The target was a eukaryotic Lon proteolytic domain-containing protein, or possibly one domain of it: MGLSRPVKPDLAMTGELSLTGKVLPVGGIKEKTIAARRSGVTTLVLPFGNQKDFEELPDYLKQGLDVHFASVYDDVYKVALDY

The starting binder was a nanobody, numbered sequentially like the target: EVQLVESGGGLVQAGESLRLSCAASGSIFNYLLLGWYRQPPGKQREGVAAIFPESDPRYAESVKGRFAISKANAKNTVYLQMNSLRPEDTAVYYCKVIGLVGSYWGQGTQVTVSS

Backbone model:
Amino acid sequence: MGLSRPVKPDLAMTGELSLTGKVLPVGGIKEKTIAARRSGVTTLVLPFGNQKDFEELPDYLKQGLDVHFASVYDDVYKVALDY
Amino acid sequence: EVQLVESGGGLVQAGESLRLSCAASGSIFNYLLLGWYRQPPGKQREGVAAIFPESDPRYAESVKGRFAISKANAKNTVYLQMNSLRPEDTAVYYCKVIGLVGSYWGQGTQVTVSS
Repeated sequence: MGLSRPVKPDLAMTGELSLTGKVLPVGGIKEKTIAARRSGVTTLVLPFGNQKDFEELPDYLKQGLDVHFASVYDDVYKVALDY
Repeated sequence: EVQLVESGGGLVQAGESLRLSCAASGSIFNYLLLGWYRQPPGKQREGVAAIFPESDPRYAESVKGRFAISKANAKNTVYLQMNSLRPEDTAVYYCKVIGLVGSYWGQGTQVTVSS
């Protein structure tokens, strides 16, 4: 992959986005993870406040995903732009 | 289900400007992040600019101050204004939309900047 900044393939994200630039937790992490996997997503950005919800999922749902936890918009931008 | 078509590329001289457009066939309101990426000749695709719907955009360091991403929701279109173009900006430019069920890429538009 790339000579400088590889683009993250099949990236998806969820979270509640605040006007102050925060990425807030949401419900339904299991269902959202299943939906992302069915769509062929390999990289998933989740709210930091949902870290426990994701880590408590069965291993078969977590395997093969490159998961990033974000608290603020800049955390998401870094994954999307690969900084 | 969502198709993205880039346009506005071409051949320009260094120092000139171009404006790229990305027209979406579906609603871009269903996506959380909109972005522009580029693939220089013989290199991997790299991020250029991205924007949340209600936030200030972010840019790759190499284009800050020269490029501006924007959107027109009524036209279902994302733009990239590219000013003060340099030969190293030569690349195929792609738009991308990112949401829960993955992301969608456009087909790309060639930008060539000669010295």

The site spanned a target strand and adjoining loop (L11 to T14), the nearby L17, and helical residues including K32 and Y73 to L81. The binder's CDR2 lay mainly against the latter helix, CDR3 followed the strand, and CDR1 reached both. All structures and binding effects here were inferred by computation, not observed. Each step mutated the incumbent, the best design up to that point.

## Step 1: A50F+I98V

Following A50F+I98V, predicted binding was greatly reduced. Binder A50 had fitted against target Y77 and L81, and I98 against target L11 and A12. The variant could not be placed reliably. A phenyl ring may have crowded the helix, although shortening I98 could also have contributed.

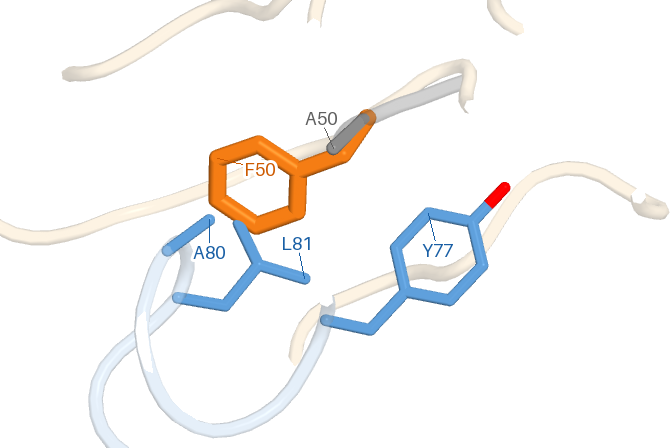
A50F overlaid on the earlier pose near target Y77, A80 and L81, with the old side chain gray, the new one orange and target residues blue. The close-ups each come from a single predicted structure, whose polar contacts are dashed; the discussion ignores those that don't recur across predictions.

## Step 2: A50Y+R58V

The interface after A50Y+R58V was predicted to be far less stable, and its geometry was uncertain. Binder R58 had formed a salt bridge with target D74 and rested against Y77. Valine lacks that charge and reach, while tyrosine again put a ring in alanine's place.

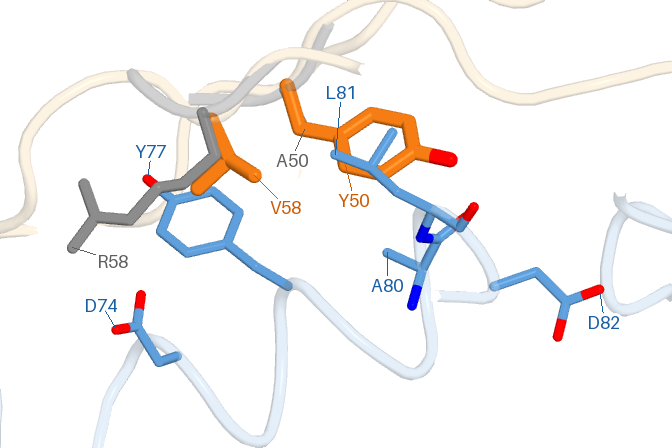
A50Y+R58V overlaid on the earlier pose near target D74, Y77, A80 and L81.

## Step 3: G99S+S103N

With G99S+S103N, the modelled complex seemed about as tightly bound, so the incumbent stayed. The binder moved, and position 99 lost its backbone hydrogen bond with target M13. Binder N103 and K96 gained hydrogen bonds to the target L11 backbone, and Y37 and R45 met target Y83 and K8, perhaps offsetting the loss.

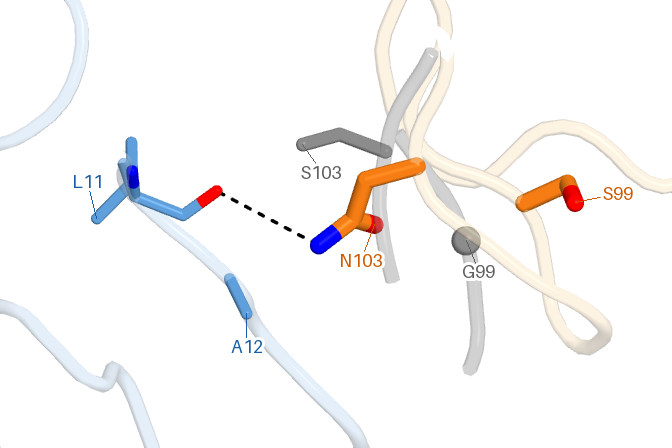
G99S+S103N near target L11 and A12, with the old binder overlaid on the new pose.

## Step 4: F52M+G102E

F52M+G102E strengthened predicted binding, and the variant became the incumbent. Binder M52 kept phenylalanine's contacts with target M13, L17, Y73, V76 and Y77, while E102 only grazed the target. Binder P53 gained contact with target L17 and a backbone hydrogen bond to Y73, and L33 moved from target Y77 to A80. Flexible methionine may have let CDR2 settle more closely, but neither mutation was tested alone.

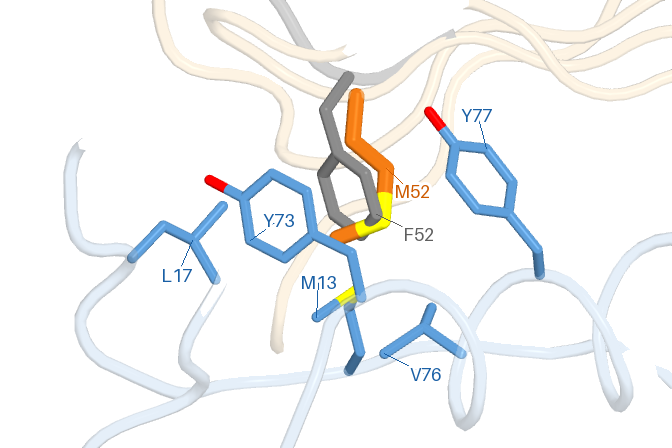
F52M among target M13, L17, Y73, V76 and Y77.

## Step 5: K96R+I98G

Following K96R+I98G, computed binding was reduced. Glycine removed the side chain that had covered target L11 and A12, and neither new residue held a lasting contact. The binder shifted, with M52 leaving target M13 and L17 and P53 leaving L17. Losing a hydrophobic anchor in CDR3 may thus have unsettled CDR2.

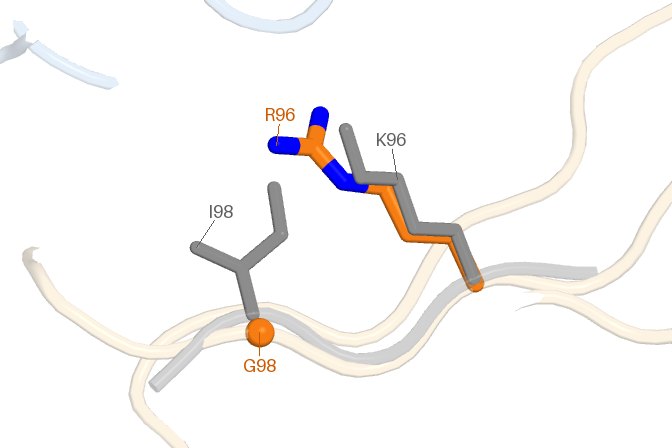
K96R+I98G, with the old binder overlaid on the new pose and no target residue near enough to draw.

## Step 6: D56G+S103L

The modelled interface after D56G+S103L was less stable. Binder G56 preserved the backbone hydrogen bond to target Y77, but L103 exchanged serine's hydrogen bond to the target L11 backbone for nonpolar contact with A12. Binder M52 also lost target M13. A new salt bridge between binder K96 and target D10 apparently did not compensate.

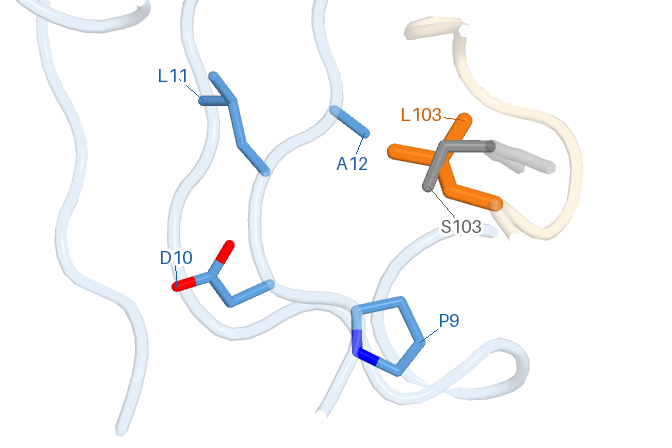
S103L beside target P9, D10, L11 and A12.

## Step 7: L32V+I51A

With L32V+I51A, the predicted complex seemed more loosely bound. Binder V32 still met target M13 and L17, and position 51 remained marginal to target Y77. The contacts therefore did not explain the decline, though smaller side chains may have filled space less well.

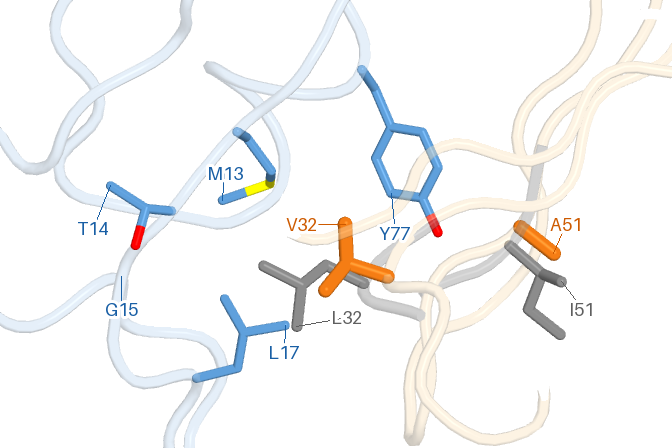
L32V+I51A near target M13, T14, L17 and Y77.

## Step 8: R58S+L100A

R58S+L100A sharply weakened predicted binding and left no dependable placement. Serine could not reproduce binder R58's salt bridge with target D74, and alanine removed most of the side chain that had lain against target T14 and K32. Either loss could have been responsible.

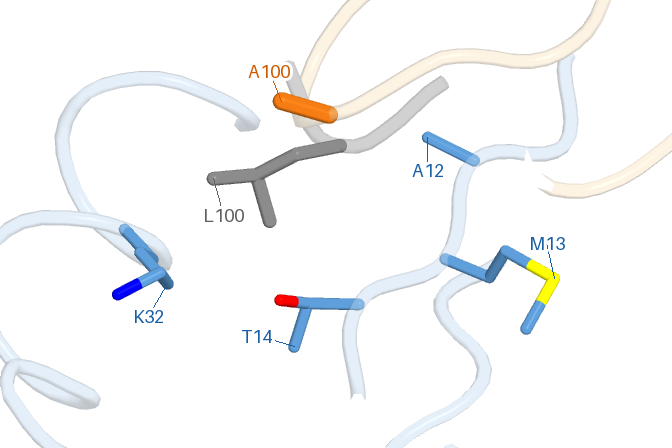
L100A overlaid on the earlier pose near target A12, M13, T14 and K32.

## Step 9: L32I+E102T

Following L32I+E102T, predicted binding was essentially unaltered, and the incumbent was retained. Binder I32 kept target M13 but lost L17, while L33 regained target Y77. T102 remained peripheral, suggesting that glutamate's charge was not essential there.

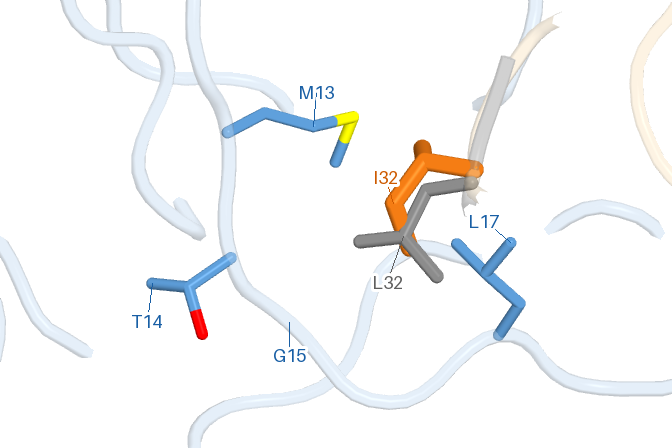
L32I beside target M13, T14, G15 and L17.

## Step 10: L33A+E102H

The interface after L33A+E102H was computed to be much less stable, with no trustworthy arrangement. Binder L33 had leaned on target A80, whereas E102 had only skimmed target A12 and S39. Truncating the leucine may have left a cavity, although an effect of histidine could not be excluded.

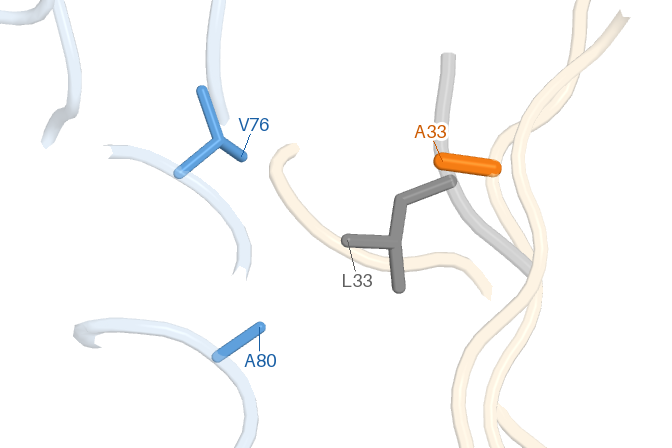
L33A overlaid on the earlier pose near target V76 and A80.

## Step 11: L100D+V101L

With L100D+V101L, the modelled complex seemed far more tightly bound, and both mutations were carried forward. Binder L100 had merely rested against target T14 and K32, whereas D100 formed a hydrogen bond with the threonine and a salt bridge with the lysine. An acid plausibly suited these polar partners better. Position 101 traded target A36 for T14, K32 and a backbone hydrogen bond with M13. Contact with target M13 also passed from binder M52 to I98.

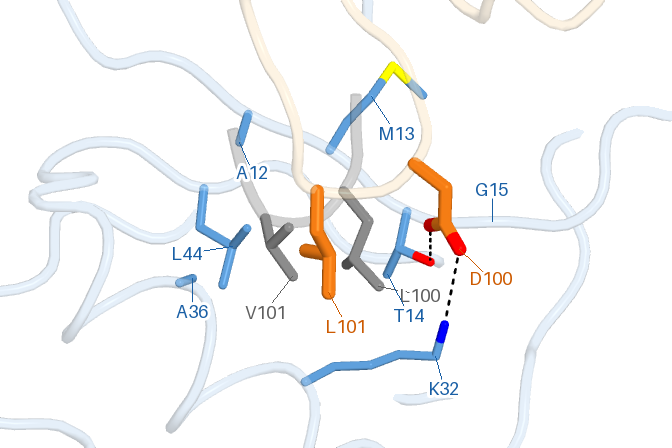
L100D+V101L near target M13, T14, K32 and A36.

## Step 12: A50Y+S55F

A50Y+S55F greatly weakened predicted binding. Binder Y50 added contact with target A80, and F55 reached target L17 and G21 but forfeited serine's hydrogen bond to Y77. Binder L32 and P53 both lost target L17, and P53 lost its bond to Y73. Despite some new contacts elsewhere, the rings appeared to disrupt the existing fit.

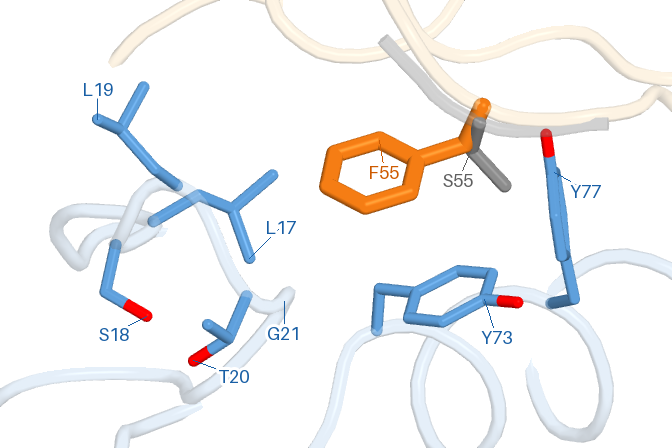
S55F near target L17, G21, Y73 and Y77.

## Step 13: E54Y+L101V

Following E54Y+L101V, predicted binding was enhanced, giving a new incumbent. Binder E54 had scarcely reached target L19, whereas Y54 lay against both S18 and L19, plausibly because a ring offers more nonpolar surface. The restored V101 kept target K32 and the backbone bond with M13, while binder L32 took up target T14. Leucine was therefore unnecessary for that bond, pointing indirectly to D100 as the source of the earlier gain.

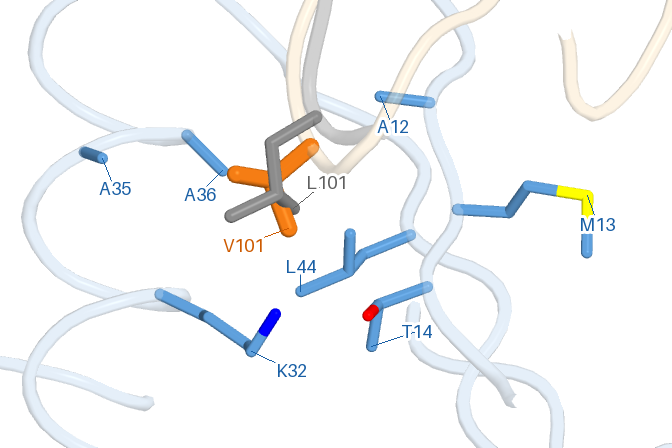
L101V near target M13, T14, K32 and A36.

## Step 14: Y54S+S103R

The predicted interface after Y54S+S103R was far less stable and could not be modelled with confidence. The pair removed the binder's ring from target S18 and L19 and replaced the serine that now hydrogen-bonded to target D10. Arginine could in principle pair with that acid, but may have been too long.

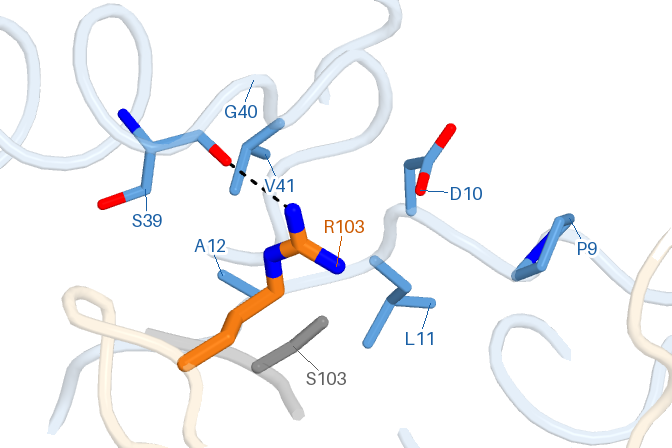
S103R near target D10, L11, A12 and S39.

## Step 15: L33I+S103D

With L33I+S103D, the computed complex seemed much more loosely bound, and its arrangement was unresolved. Aspartate put a negative charge where binder S103 had bonded to target D10, making repulsion plausible. Binder L33 had only brushed target V76 and A80, but isoleucine's branching might have disturbed the binder itself.

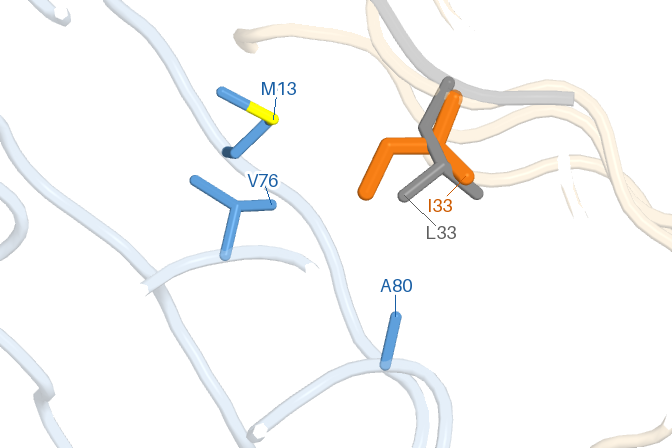
L33I overlaid on the earlier pose near target M13, V76 and A80.

## Step 16: F29S+Y54F

F29S+Y54F left predicted binding roughly as it was, and the incumbent stood. Binder position 29 had no persistent target contact in either form. F54 kept target L19 but lost S18, suggesting that the ring mattered more than its hydroxyl.

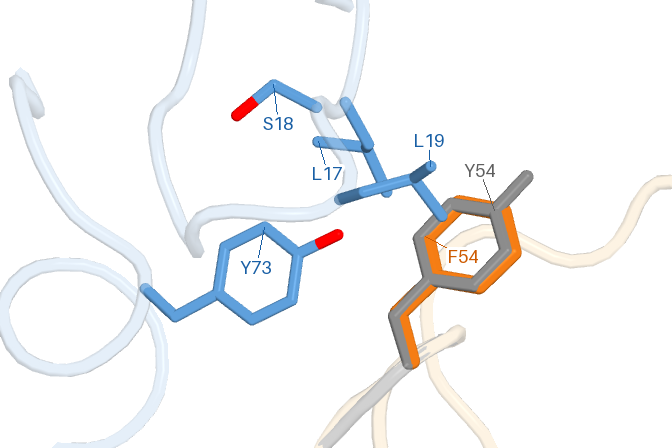
Y54F beside target L17, S18, L19 and Y73.

## The resulting design

The best design came from step 13 and differed from the start by F52M+E54Y+L100D+G102E. It was predicted to bind far better, through a confidently modelled interface: EVQLVESGGGLVQAGESLRLSCAASGSIFNYLLLGWYRQPPGKQREGVAAIMPYSDPRYAESVKGRFAISKANAKNTVYLQMNSLRPEDTAVYYCKVIGDVESYWGQGTQVTVSS

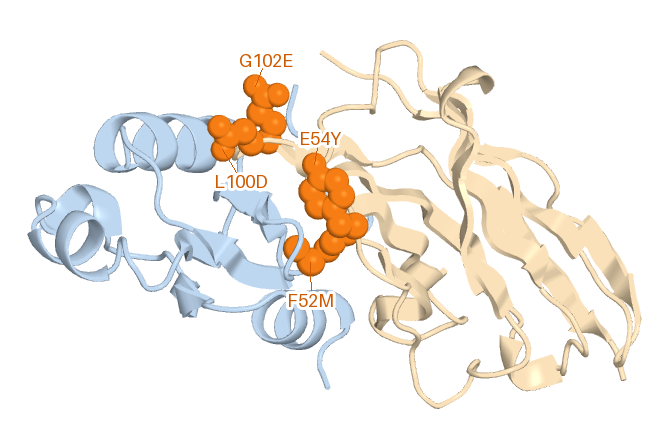
The whole final complex, with the target pale blue, the binder pale orange and side chains differing from the start as orange spheres.

Because mutations came in pairs, the preferences of individual positions remained inferences. Against the target helix, the predictions favored a small residue at binder position 50, a flexible hydrophobe at 52, a small polar residue at 55 and arginine at 58 to pair with target D74. They also favored an aromatic ring at 54 against target L19, leucine or isoleucine at 32 against target M13, and leucine at 33.

Along the target strand and loop, the predictions favored isoleucine at binder position 98 over target L11 to M13, an acid at 100 facing target T14 and K32, and an aliphatic residue at 101, whose backbone bonded to target M13. Target D10 was met by binder K96, W105 and S103, with a small, neutral, polar side chain preferred at 103. Positions 29 and 102 appeared to contribute little direct contact.

The changes to avoid, each accompanied by weaker predicted binding, were aromatic rings at binder positions 50 or 55, loss of R58, shorter side chains at 32, 33 or 98, and charged or bulky hydrophobic residues at 103.